Target, 5-hydroxyisourate hydrolase from Galdieria: MTDTSGLSVHVIDSVCGTAAQGIRVSLYYKENTRDEKYSLMVEDETNADGRVDQLAPDGTLAPGTYKIRFHCLEYFSKQSMTCFYPFCDVVFSVGSYFSHFHIPLILSPFGYTTYKGV

Starting nanobody: EVQLVESGGGLVQPGGSLRLSCAASGYIIKFALLGWYRQAPGKGREFVAAISSEGSTEYADSVKGRFTISRDNSKNTVYLQMNSLRAEDTAVYYCAAGGRRIEEMRYWGQGTQVTVSS

Computed backbone of the complex, before any changes:
Amino acid sequence: MTDTSGLSVHVIDSVCGTAAQGIRVSLYYKENTRDEKYSLMVEDETNADGRVDQLAPDGTLAPGTYKIRFHCLEYFSKQSMTCFYPFCDVVFSVGSYFSHFHIPLILSPFGYTTYKGV
Amino acid sequence: EVQLVESGGGLVQPGGSLRLSCAASGYIIKFALLGWYRQAPGKGREFVAAISSEGSTEYADSVKGRFTISRDNSKNTVYLQMNSLRAEDTAVYYCAAGGRRIEEMRYWGQGTQVTVSS
Repeated sequence: MTDTSGLSVHVIDSVCGTAAQGIRVSLYYKENTRDEKYSLMVEDETNADGRVDQLAPDGTLAPGTYKIRFHCLEYFSKQSMTCFYPFCDVVFSVGSYFSHFHIPLILSPFGYTTYKGV
Repeated sequence: EVQLVESGGGLVQPGGSLRLSCAASGYIIKFALLGWYRQAPGKGREFVAAISSEGSTEYADSVKGRFTISRDNSKNTVYLQMNSLRAEDTAVYYCAAGGRRIEEMRYWGQGTQVTVSS
């Protein structure tokens, strides 16, 4: 359980004050530490609780730089709403020790907040 | 940008064999559900074969025992070995990736023609 690296996300729609169900989330890995090329690893969609509990498969987070793309315009457009952001990118680093990463996103059409969760 | 490029199609006699390849770029297939689909003239696109990130395979009934899907993660490539080909196998074959299930594939190649005729 604790020796398995994992990545989870949780999206709250701050317009409604509720979980953001159905937002597409893309995980990218930076193949070369000296350029800005990211390759797609995984895509998934938030569930009824606004979560993707295993965005990264167990044991798959090698050390390096990662990017999570939250497709927020796509999400708000389904609700006939605008969004300033075509997407929200969160870039973070994974070190040599395995740990569980949790990334919350508090999202509105014109602003967002993210932080490293527990 | 994600690209899937199929190759290996062609004209073959009934009973013959072909091996299709699909090379991915901008997408790390190691973690992906991958599939092959086909579309004959005047028909809808139909499922042929899929392989999970763990190596589990699934086949359409019409191709079981004749076709084999495989993957080479080091070459970022998925294959379809087609044996004992029949006229009804004539179609454009498409590689697809990025779905949670075989019905939900997000990324598609442009296709390669397979023609089985004497």

The site centred on the target's S39–D44 strand, which offered hydrophobic side chains at L40 and M41 and acidic ones at E43 and D44. Binder residues are numbered sequentially, not by an antibody scheme. In CDR1, G26 and I28 formed backbone hydrogen bonds with target L40, while Y27 and framework V2 packed against it. In CDR3, R100 and R106 formed salt bridges with target D44 and E43, respectively. All structures were predicted, and every outcome was computed from their interfaces rather than measured.

In trial 1, Y27R/I28V/F31L underperformed the starting baseline by a wide margin in silico. Binder Y27 had rested on target L40, I28 on Y29 and S39, and F31 on M41 and T60. The variant had no reliable pose. A new charge and smaller hydrophobic side chains may have disrupted this CDR1 surface, but their effects were not separable.

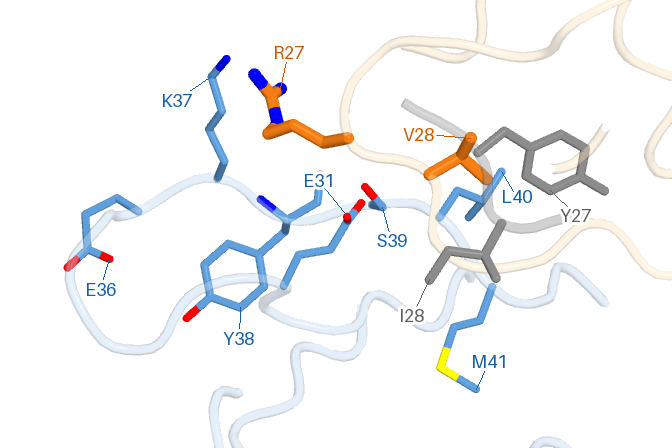
Y27R and I28V overlaid on the earlier pose near target S39, L40 and M41, with old side chains gray, new ones orange and target residues blue. Here and below, any dashes link polar atoms that lie close in one sampled model; some don't hold up in repeat predictions, and the text doesn't count them.

Trial 2 tested R106Y in CDR3, which was predicted to be very harmful. The arginine had paired with target E43 while lying against R24, a like charge. Tyrosine removed that possible repulsion along with the salt bridge, and the binder could not be placed with confidence. The salt bridge probably mattered more.

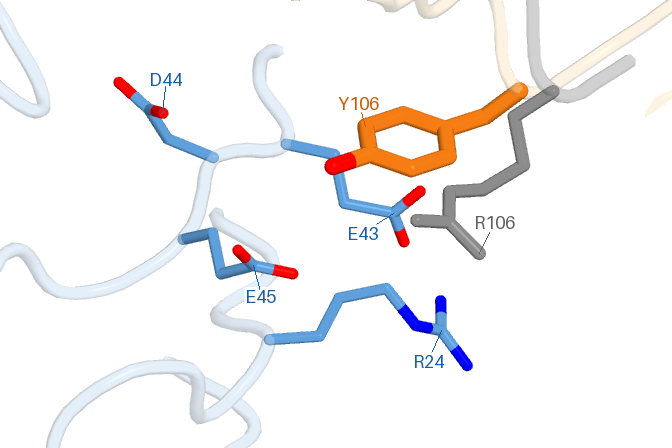
R106Y beside target R24, E43, D44 and E45.

R106F, in trial 3, also fell far short of the baseline in silico. Phenylalanine could offer a flat face to target R24 but neither a charge nor a hydrogen bond to E43, and no dependable pose emerged.

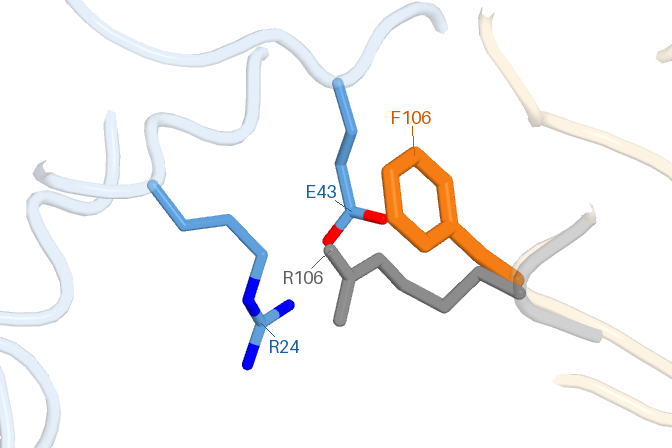
R106F overlaid on the earlier pose, with target R24 and E43.

Trial 4 introduced S53R in CDR2 and outperformed the baseline in silico. The serine had made no consistent contact, whereas the arginine lay against target P57. Its longer side chain apparently let CDR2 reach this target loop. S53R was carried forward.

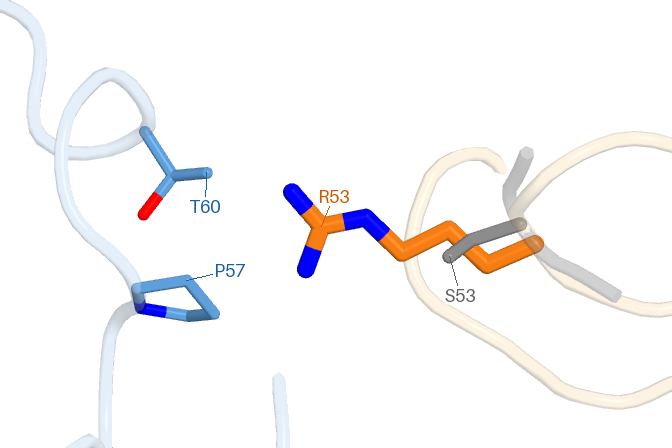
S53R near target P57 and T60.

In trial 5, I28W/R100H was predicted to be strongly harmful. In the baseline, binder I28 fitted against target Y29, E31 and S39, while R100 now only grazed D44 and E45. The variant's placement was uncertain. Tryptophan may have crowded the backbone pairing with target L40, although the shorter, largely neutral histidine could also have contributed.

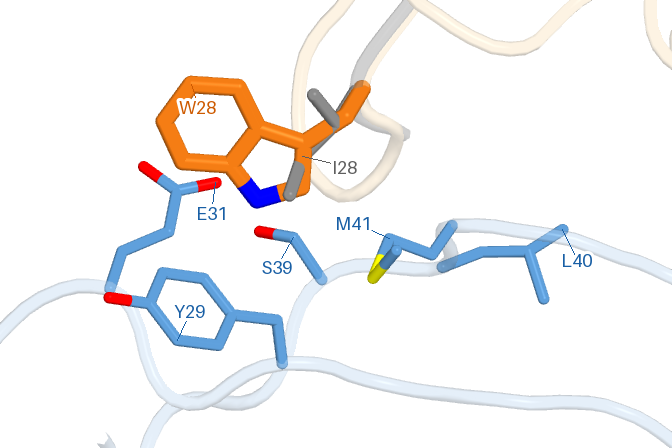
I28W overlaid on the earlier pose, with target Y29, E31, S39 and L40.

The K30R/G99S pair of trial 6 was predicted to be helpful. CDR1 position 30 had no persistent contact with either side chain. In CDR3, S99 hydrogen-bonded to the backbone of target E43, which the glycine had not engaged, and R100 regained its salt bridge with D44. Added anchoring of CDR3 was a plausible explanation, though neither substitution was tested alone. Both entered the baseline.

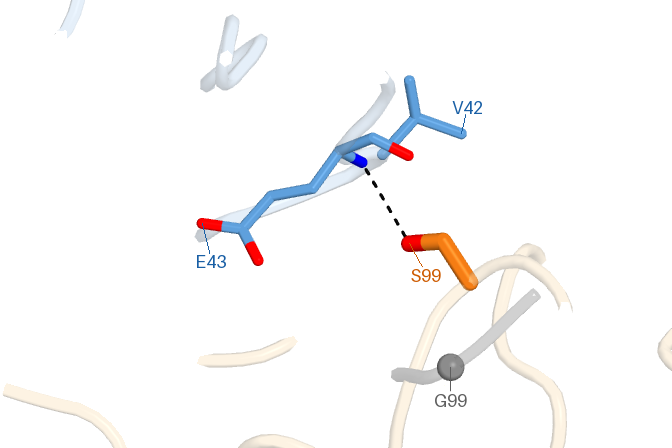
G99S beside target V42 and E43.

Trial 7 combined Y27V/R53D/Y107P and underperformed badly in silico. Binder Y27 and Y107 had both packed against target L40, and Y107 had also hydrogen-bonded to E43; R53 only brushed P57 at this stage. No credible pose remained. Losing both aromatic rings could account for this, as could a backbone constraint from proline or an added acid facing an acidic site.

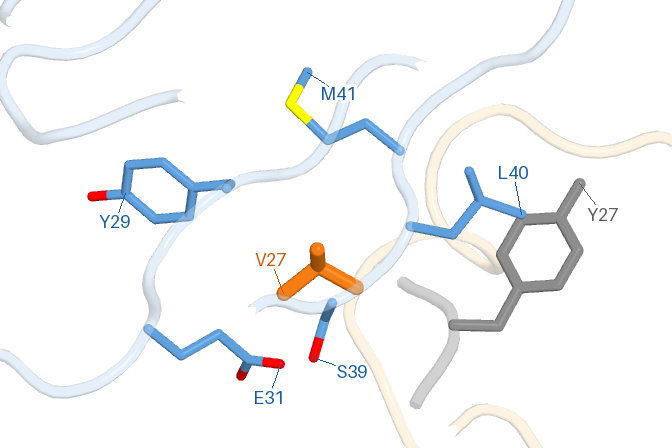
Y27V overlaid on the earlier pose, with target S39, L40 and M41.

At the same positions, trial 8 tested Y27L/R53L/Y107D, which was predicted to be very harmful. Leucine kept position 27 hydrophobic, but aspartate replaced a hydrogen-bond donor to target E43 with a like charge. The pose was again unresolved, so that repulsion remained only one possible cause.

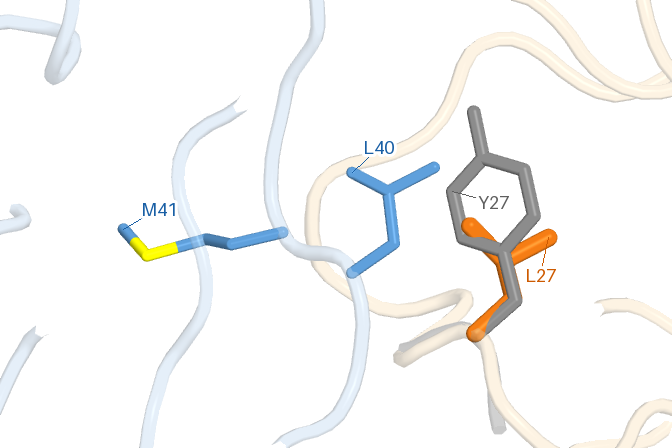
Y27L beside target L40 and M41.

F31P alone, in trial 9, underperformed the baseline severely in silico. The phenylalanine had covered target M41 and T60, and the proline variant found no convincing position on the target. Proline both removes the aromatic surface and restricts the backbone, so either lost packing or a distorted CDR1 may have been responsible.

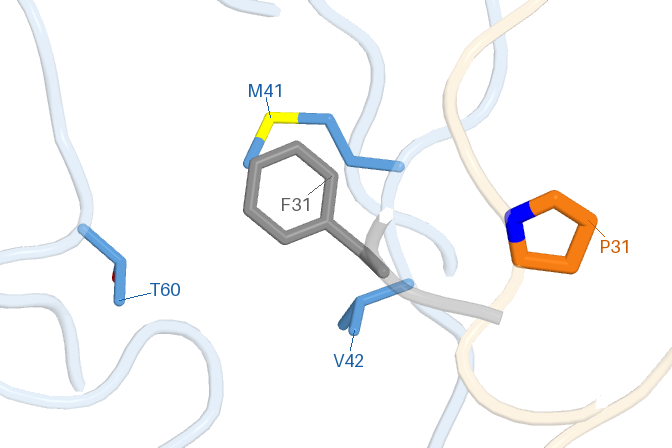
F31P overlaid on the earlier pose, with target M41, V42 and T60.

For I28F/R106K in trial 10, the predicted effect was strongly harmful. Phenylalanine added bulk where binder I28 had met target Y29 and S39. Lysine kept the positive charge that had paired with E43 but lacked arginine's flat, multiply hydrogen-bonding end group. The complex was not modelled reliably, and the paired substitutions left open whether lysine alone would be tolerated.

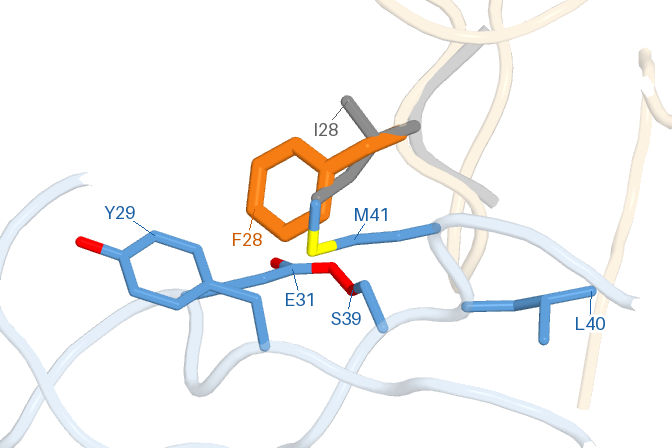
I28F among target Y29, E31, S39 and L40.

Trial 11, I28S/F31Y/R100S, trailed the baseline by a large margin in silico. The serines gave up the hydrophobic packing of binder I28 and the salt bridge from R100 to target D44, while tyrosine added a hydroxyl to the ring facing M41. With no trustworthy pose, the loss could not be assigned to any one substitution.

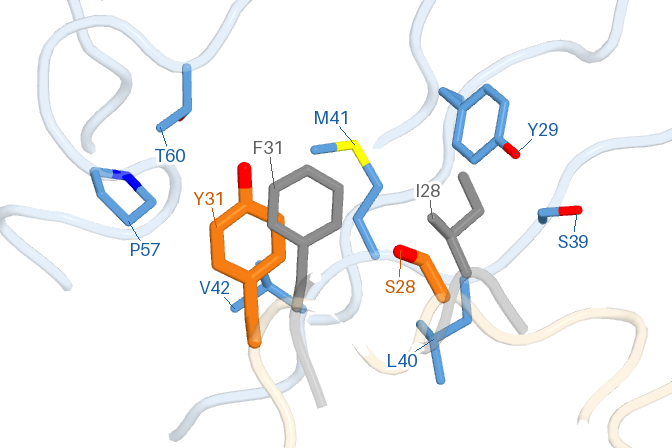
F31Y and I28S near target Y29, S39, M41 and T60.

In trial 12, R53Y/R106W/Y107N was predicted to be highly harmful. It removed the R106 salt bridge to target E43 and the Y107 ring against L40, and replaced the arginine near P57. The pose was indeterminate, as it had been with the other aromatic residues at position 106.

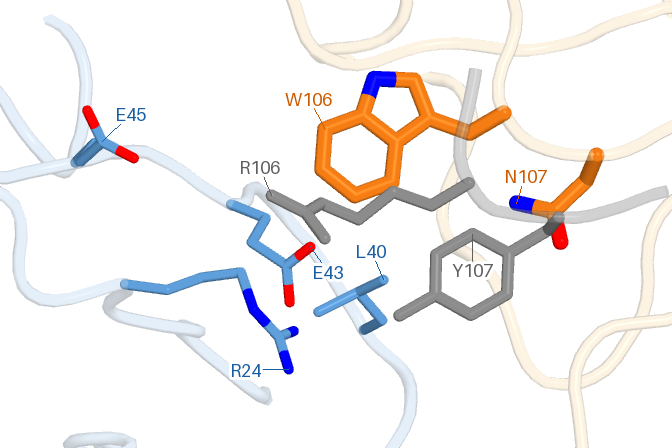
R106W and Y107N near target R24, L40 and E43.

Trial 13 introduced S52D/G98R/R100T and greatly outperformed the baseline in silico. None of the new side chains held a steady target contact, and the R100 salt bridge to D44 was lost. Instead, the pose shifted: binder F31 packed against target P57, R53 formed a salt bridge with D58, and R101 packed against V42. The benefit thus appeared indirect, perhaps through reshaped loops, and no single substitution could be credited. All three were kept.

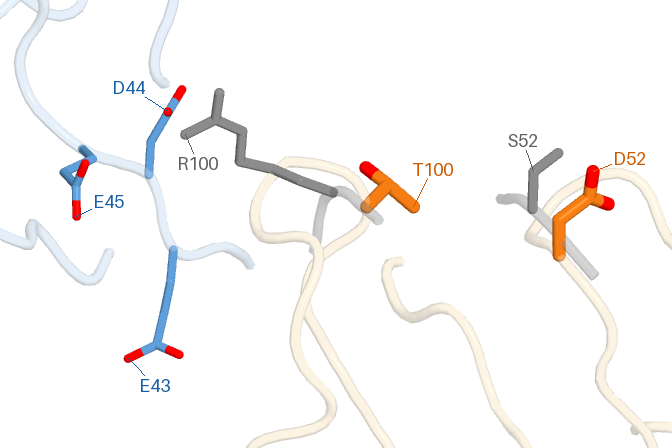
R100T and S52D, with target E43, D44 and E45.

Against this baseline, R106N in trial 14 was predicted to be very harmful. The short, neutral asparagine kept neither the salt bridge to target E43 nor the packing against R24. Elsewhere, binder R53 lost D58, and R101 lost both V42 and its hydrogen bond to the Q54 backbone. This spread suggested that R106 helped position the wider interface.

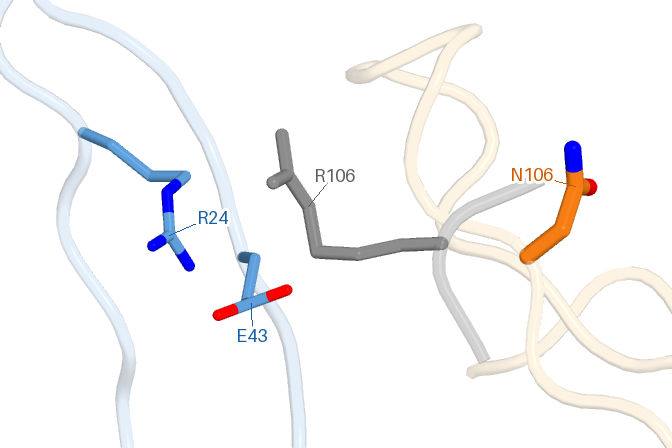
R106N beside target R24 and E43.

With S99R/I102T, trial 15 underperformed heavily in silico. Binder S99 had sat against target E43 and hydrogen-bonded to its backbone, while I102 had packed against R24, E43 and D44. The variant lacked a well-defined pose. Arginine may have been too large for the serine's place despite its complementary charge, and threonine offered less hydrophobic surface than isoleucine.

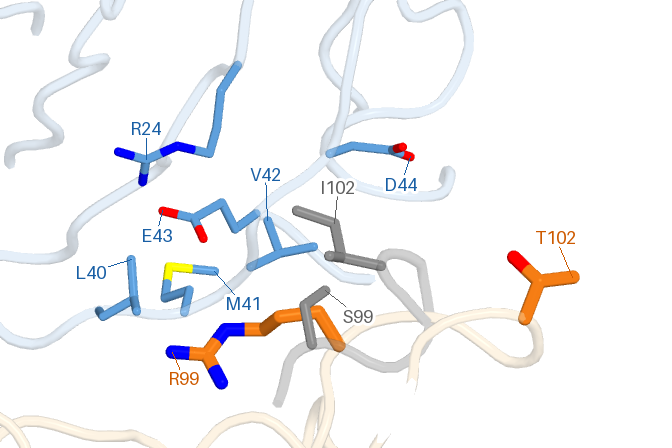
S99R and I102T near target R24, V42, E43 and D44.

Trial 16 tested F31V/R106N, which was predicted to be strongly harmful. The binder's F31 ring had spanned target M41 and P57, a reach that valine probably could not match. No reliable pose was obtained, but R106N had already been damaging alone, so the contribution of F31V remained uncertain.

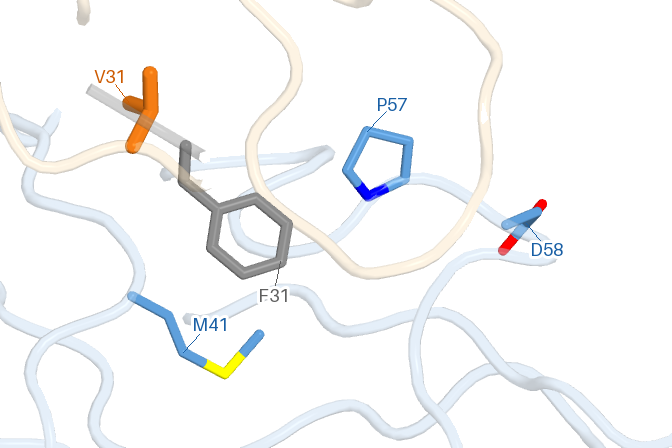
F31V near target M41, P57 and D58.

The best design came from trial 13 and carried K30R/S52D/S53R/G98R/G99S/R100T. It far outperformed the starting nanobody in silico, with a confidently predicted interface.

Final nanobody: EVQLVESGGGLVQPGGSLRLSCAASGYIIRFALLGWYRQAPGKGREFVAAIDREGSTEYADSVKGRFTISRDNSKNTVYLQMNSLRAEDTAVYYCAARSTRIEEMRYWGQGTQVTVSS

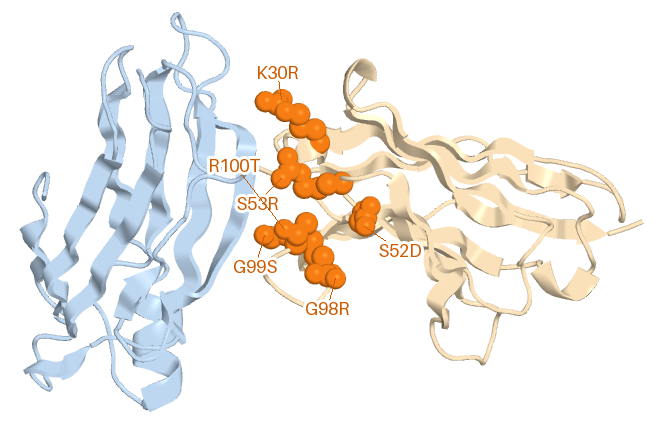
The final complex, with the target pale blue, the binder pale orange and side chains differing from the start as orange spheres.

Overall, the predictions favored a binder that gripped the target's S39–D44 strand and reached its Q54–D58 loop. On the hydrophobic part, the favored design paired the backbones of binder G26 and I28 with target L40, packed V2, Y27 and Y107 around that leucine, and laid the F31 ring across M41 and P57. On the acidic part, it used arginines: R106 for target E43, R53 for D58, and R101 for D44 and the Q54–A56 backbone. A small hydrogen-bonding residue at position 99, isoleucine at 102 and the Y107 hydroxyl completed the contacts around target E43.

The predictions argued most directly against aromatic or short neutral residues at binder position 106 and against proline at 31. They also disfavored resizing I28, removing either tyrosine at 27 or 107, and altering S99 and I102, although that evidence came only from combined substitutions. Arginine at position 100 was dispensable in the shifted pose, so the predictions favored the fit of the whole interface over preserving every salt bridge.